A phenylalanine on a surface loop, flanked by acidic residues and close to the open edge of a β-strand, was the most distinctive feature of this site. The target was a UPF0042 nucleotide-binding protein from Streptomycetaceae, and the binder was a nanobody. Every structure and binding outcome here was predicted by computation, and none was measured.

Target sequence: MSQPERRLCVISFGFLHAEPPIEADMIIDLRPLRDPHIDPALREMTARDQAVVDTVLRTPGIPEHITGAAFHAHRELTEGFDVTTAVGCSGGRHRAPVVAEHVAAAVREYGWPVDVIHRDLDKPVVNR

Starting nanobody: AVQLQASGGGFVQPGGSLRLSCAASGFTPGPRYMNWFRQAPGKEREFVSEINGTGGTTYYADSVKGRFTISRDNSKNTVYLQMNSLRAEDTATYYCAKAVLIQGSPTDRLYWGQGTQVTVSS

Backbone model:
Amino acid sequence: MSQPERRLCVISFGFLHAEPPIEADMIIDLRPLRDPHIDPALREMTARDQAVVDTVLRTPGIPEHITGAAFHAHRELTEGFDVTTAVGCSGGRHRAPVVAEHVAAAVREYGWPVDVIHRDLDKPVVNR
Amino acid sequence: AVQLQASGGGFVQPGGSLRLSCAASGFTPGPRYMNWFRQAPGKEREFVSEINGTGGTTYYADSVKGRFTISRDNSKNTVYLQMNSLRAEDTATYYCAKAVLIQGSPTDRLYWGQGTQVTVSS
């Protein structure tokens, strides 16, 4: 078999920074889910901090988005497509990178290679 | 910069044929779902056809079914619309668009290319 190995690329981004990555086949828009941004302790942190990860994962709806996106990618990869999934929240620093990493982990458990790109994680906070 | 460029339009008599092309550039990887839409003067933009990433699944508006055929060549990152048995009501600006699924939404997001004019007149 000479087919290239199929893979997922997951891109996290912030809607406040720029339009969603145009290469995405699927967008997960996390903005409608409850945003714990009012917690001052989290404002200076990012998805690299466990407190942010824990807070995001406790948000109702987040596990369902992860499971659904991972299954969708698995089906498309099985059908022979490379897949690009974009995960967005307002700033791209809290919710989107956490969800992107967990979608990637779930797809790797299906047996597929996954690249993760955090487009806006290291950008300055954008006022609303 | 990401671009979708539709081309191949022109003037044709009723019953004639045209083949439109949509070249996609600036994508890595190439677009998975591609669409054709059209807009006649004074009317809303309407769906014409859609093709999936491999070309194995296609969809058509009822008004063009049996007359139009969508296809793609992934080596050239290009989508085609073969239009046969053209009628005056097919006169419109034709646009290609990349469809992106929104998780949990019945409505896709669309990225539009520049259009190409098709005029069917005797």

Numbering runs sequentially along each chain, without an antibody scheme. In the starting model, my first template, CDR3 lay along the target's strand, with binder Leu101 and Gln103 making backbone hydrogen bonds to target Ile27. In CDR1, Arg32 formed salt bridges with the target's Asp25 and Glu76 and leaned on that loop phenylalanine, Phe81.

The first variant combined Leu101Pro and Gln103Phe in CDR3, and computed binding went up. Pro101 kept the backbone bond to target Ile27, but gave up leucine's bond to Asp25 and its contact with His72. Phe103 traded glutamine's hydrogen bonds to target His65 for aromatic packing against Ile28, His65 and Gly68. Proline may have stiffened the loop while the ring covered the patch between strand and helix, but their contributions could not be separated. Both entered the template.

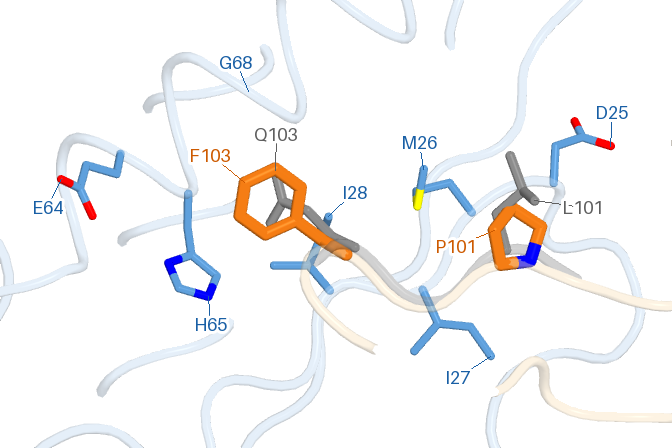
Leu101Pro and Gln103Phe near target Met26, Ile27, Ile28 and His65, with old side chains gray, new ones orange and target residues blue. Each close-up shows one of several predicted models, with close polar atoms joined by dashes; some don't hold up in repeat predictions, and the text doesn't count them.

With Thr54Ser in CDR2 and Ile102Val in CDR3, predicted binding was about the same. Serine lost most of threonine's contact with target Phe81, while valine rested on target Ile27 as isoleucine had. Neither missing methyl group seemed to matter much, and the template stayed as it was.

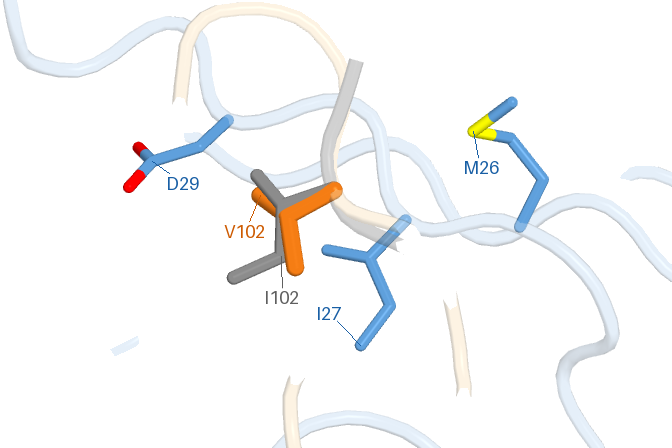
Ile102Val beside target Met26, Ile27 and Asp29.

Pro29Asn and Gly30Gln, both in CDR1, made predicted binding far stronger. Proline had sat against target Phe81, whereas Asn29 hydrogen-bonded to the target's Asp25 and Thr84 and lay against Asp82. Gln30 only grazed target Asp25, where glycine had made no steady contact, and binder Phe27 left target Glu23. The asparagine amide, able to donate and accept hydrogen bonds, looked well suited to this polar patch, although it was not tested alone. Both mutations were carried forward.

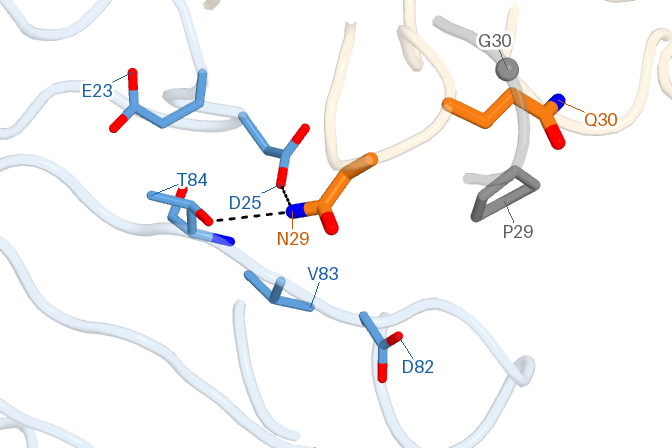
Pro29Asn and Gly30Gln near target Asp25, Asp82 and Thr84, with the old binder laid onto the new pose.

Computed binding went up with Tyr111Thr, at the end of CDR3. Tyrosine had leaned on target Ile22, which threonine hardly reached. Binder Val2 also left Ile22, and binder Lys98 lost its bonds to the target backbone at Ile22 and Ala24. In exchange, binder Arg109 bonded to the backbone of target Pro20, Gln30 met target Phe81, and Thr54 met target Glu79. Removing the bulky ring may have let the nanobody settle differently across the site. This variant became the template.

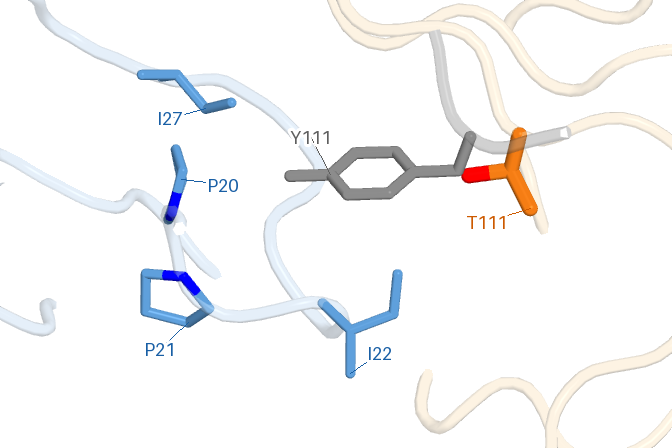
Tyr111Thr beside target Pro20, Pro21 and Ile22.

Asn29Ser with Gln30Glu in CDR1 gave weaker predicted binding. The shorter serine lost the hydrogen bonds to target Asp25 and Thr84, and glutamate only brushed target Asp25 and Phe81. Binder Thr54 also slipped off target Glu79. The lost bonds, a new negative charge beside an acidic patch, or both could have been responsible, and the pair was dropped.

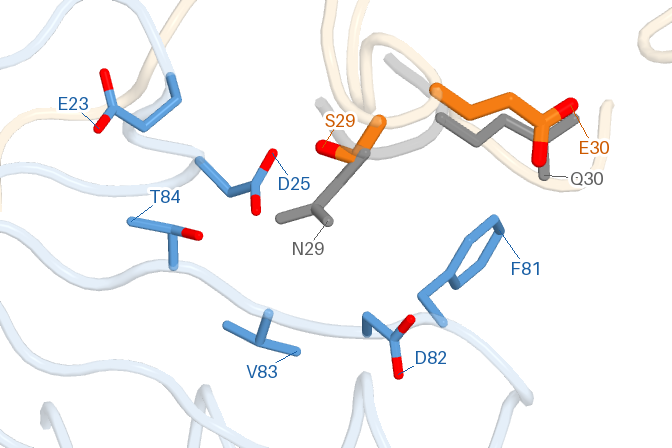
Asn29Ser and Gln30Glu near target Asp25, Phe81, Asp82 and Thr84.

Pro101Leu restored the starting residue in CDR3, and computed binding went down sharply. Proline had held a backbone bond to target Ile27, but with leucine the nanobody could not be placed reliably, so there were no new contacts to interpret. My inference was that this template relied on proline's restricted backbone to shape CDR3 for strand pairing. Proline stayed.

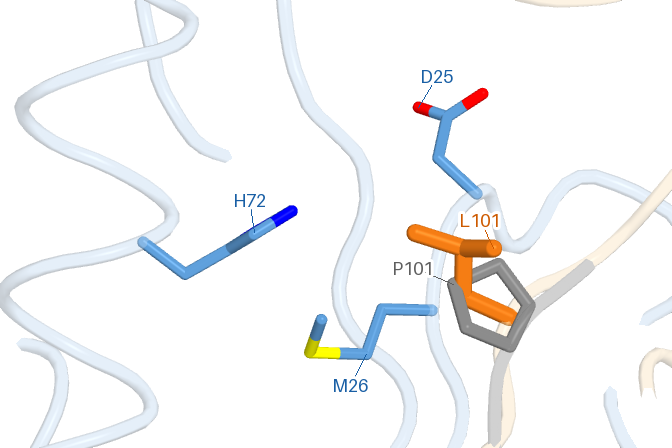
Pro101Leu near target Asp25, Met26 and His72.

Predicted binding was far weaker with Gly53Val in CDR2. Valine made fuller contact with target Phe81 than glycine had, but binder Gln30 lost its place on that ring. Binder Arg32 also lost its salt bridge to target Asp25 and its packing against Glu76. The branched side chain probably disturbed the CDR1 arrangement, or strained a turn that needed glycine's flexibility. The template kept glycine.

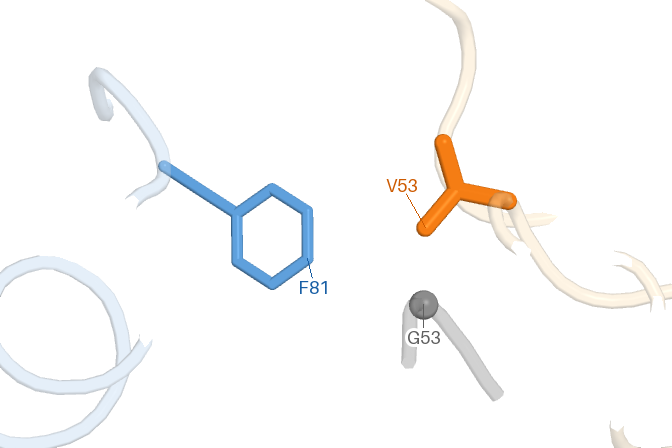
Gly53Val beside target Phe81.

Phe103Thr and Arg109Leu in CDR3 left computed binding essentially level. Threonine lost the ring's contacts with target Met26 and His65, but still touched Ile28 and hydrogen-bonded to the backbone at Ile27 and Asp29. Leucine kept arginine's contact with target Ile27 without its bonds to the backbone of Pro20, Pro21 and Ile22, while binder Lys98 regained a bond to target Ala24. Neither the ring nor the charge appeared indispensable in this combination, but the template was unchanged.

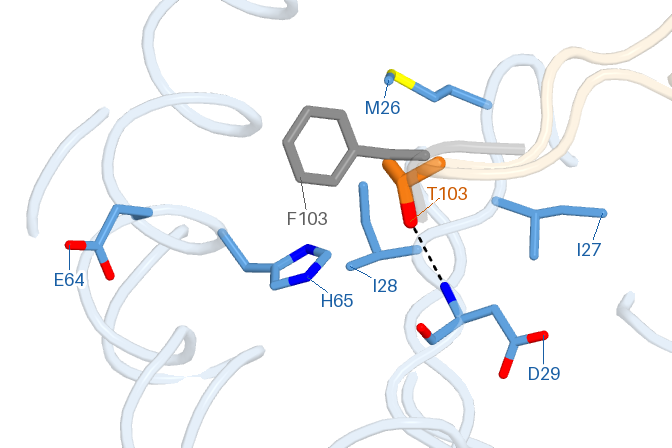
Phe103Thr among target Ile27, Ile28, Asp29 and His65.

At the same positions, Phe103Leu and Arg109Pro sent computed binding down. Leu103 kept phenylalanine's packing partners and added target Gly68 and Ala69, yet lost the backbone bond to Asp29. Pro109 scarcely reached target Ile27 and made none of arginine's hydrogen bonds. The wider packing apparently did not cover those losses, and neither mutation was kept.

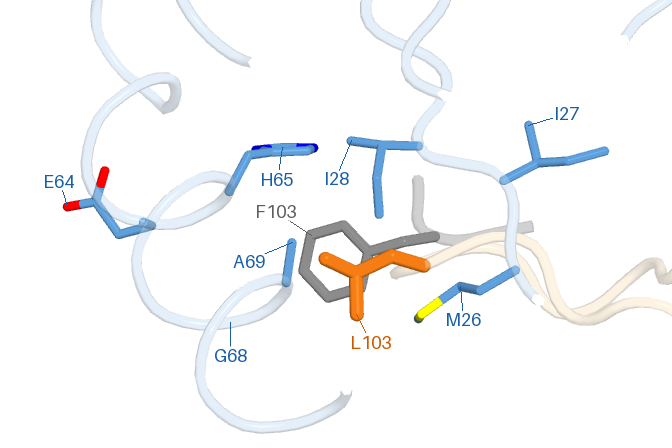
Phe103Leu near target Ile28, His65, Gly68 and Ala69.

Ile102Val alone made no appreciable difference to predicted binding. Both side chains lay against target Ile27, suggesting that either β-branched hydrophobic residue could serve at this CDR3 position. The template retained isoleucine.

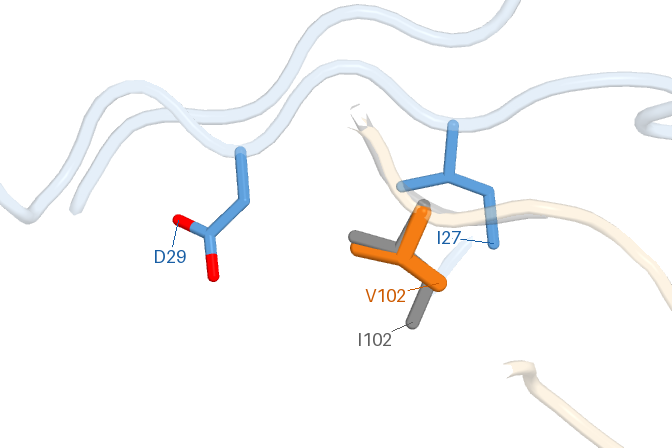
Ile102Val beside target Ile27 and Asp29.

Pairing Thr54Lys in CDR2 with Phe103Met in CDR3 weakened predicted binding. Lysine kept threonine's contacts with target Glu79 and Phe81 and added a bond to the Glu79 backbone, though no salt bridge. Methionine reached target Gly68 and Ala69 but lost Met26 and the Asp29 backbone bond, and binder Gln30 came off target Phe81. Either mutation could have carried the cost, and both were set aside.

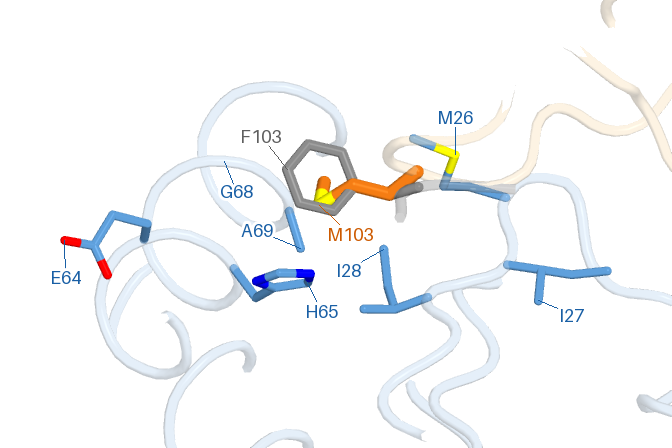
Phe103Met near target Met26, Ile28, His65 and Ala69.

Computed binding went down with Phe103Leu and Arg109Tyr in CDR3. Leucine again lacked the backbone bond to target Asp29. Tyrosine hydrogen-bonded to target Glu19 and lay against Pro20 and Ile27, but did not reproduce arginine's bonds to the loop backbone. Farther away, the binder's Gln30, Arg32 and Thr54 lost packing against the target's Phe81, Glu76 and Glu79, respectively, which suggested a shifted pose. The template stood.

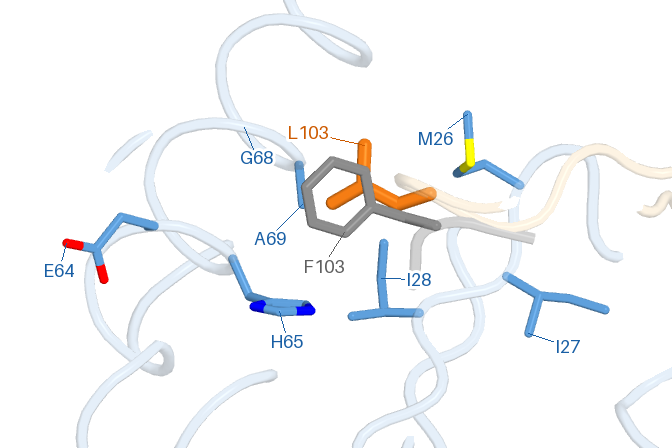
Phe103Leu among target Ile27, Ile28, His65 and Gly68.

The variant carrying Tyr33Phe in CDR1 and Gly104Tyr in CDR3 had weaker predicted binding. Phe33 lost tyrosine's faint contact with target Arg75, Tyr104 settled against target His65 where glycine had only come close, and binder Thr54 left target Glu79. With packing also gained elsewhere, the contacts did not clearly explain the decline. Neither mutation was adopted.

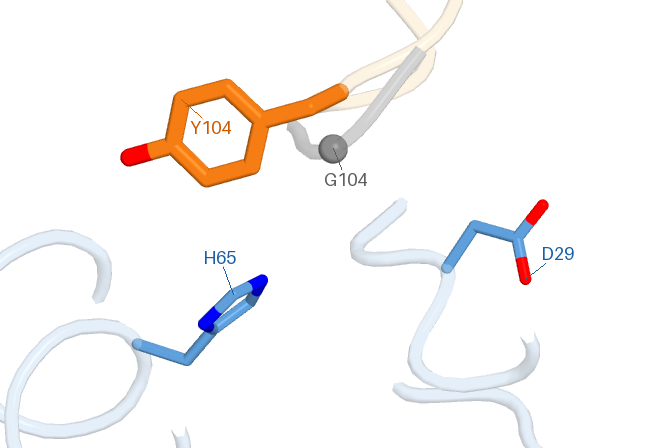
Gly104Tyr beside target Asp29 and His65.

When Ile102Val accompanied Arg109Tyr in CDR3, computed binding went down. Valine still touched target Ile27, while tyrosine again exchanged arginine's bonds to the loop backbone for a bond to target Glu19. Binder Gln30 and Thr54 lost target Phe81 and Glu79, respectively. Because Ile102Val alone had been neutral, tyrosine was the likely cause. The template did not change.

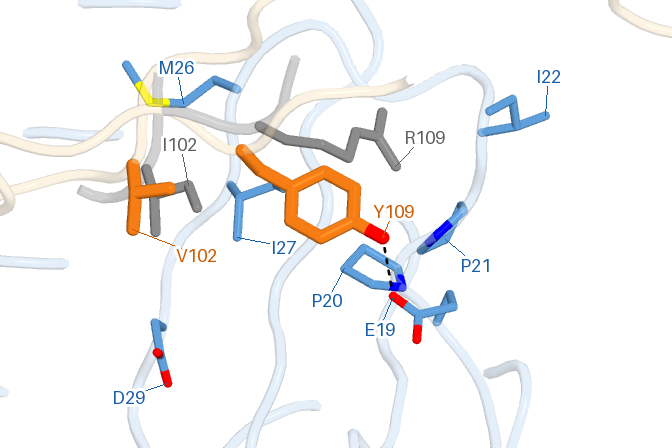
Arg109Tyr and Ile102Val near target Glu19, Pro20, Ile22 and Ile27.

Asn29Phe in CDR1 with Phe103Tyr in CDR3 made predicted binding much weaker. Phe29 found no steady partner, giving up asparagine's bonds to target Asp25 and Thr84, and binder Arg32 lost its hold on target Phe81 and the Asp82 backbone. Tyr103 stayed against target Ile28 and His65 but lost Met26 and the Asp29 bond. I suspected the disrupted CDR1 contacts most, although the pairing left that unproven. Both mutations were discarded.

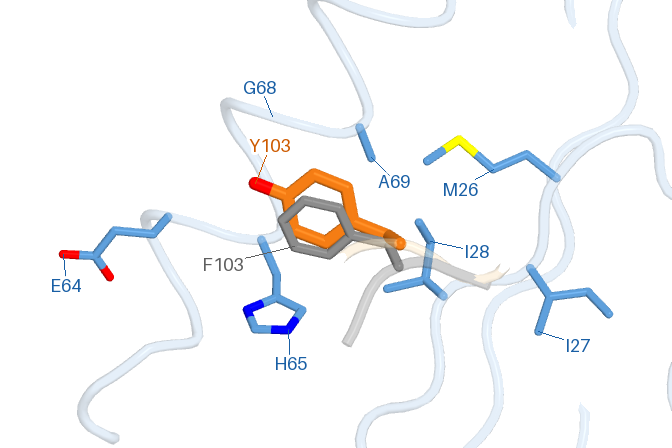
Phe103Tyr near target Met26, Ile28, His65 and Gly68.

The best design overall carried Pro29Asn, Gly30Gln, Leu101Pro, Gln103Phe and Tyr111Thr. Its predicted binding was far stronger than that of the starting nanobody, and its interface was modelled with confidence.

Final sequence: AVQLQASGGGFVQPGGSLRLSCAASGFTNQPRYMNWFRQAPGKEREFVSEINGTGGTTYYADSVKGRFTISRDNSKNTVYLQMNSLRAEDTATYYCAKAVPIFGSPTDRLTWGQGTQVTVSS

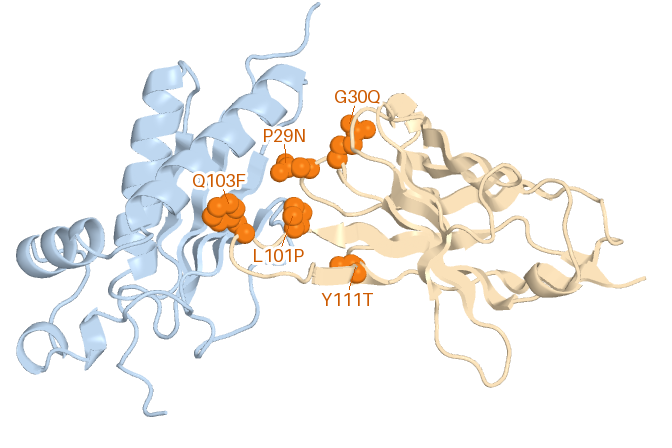
The whole final complex, with the target pale blue, the binder pale orange and the side chains that differ from the start as orange spheres.

Taken together, the predictions favored a CDR3 paired with the target's strand at Ile27 and Asp29. That meant proline at binder position 101, isoleucine or valine at 102, and phenylalanine at 103, with Arg109 bonding to the backbone of the neighboring target loop. Thr103 with Leu109 did about as well, and the smaller threonine was preferred to tyrosine at 111. Around target Phe81, the models favored polar binder residues: Asn29 for target Asp25 and Thr84, Arg32 for target Asp25 and Glu76, and Gln30 and Thr54 against the ring, with glycine kept at 53.

The clearest things to avoid in the binder were leucine at 101, valine at 53 and, probably, tyrosine at 109. Paired mutations that replaced Asn29, or that gave up the bond to target Asp29 while packing farther along the helix, also had weaker predicted binding.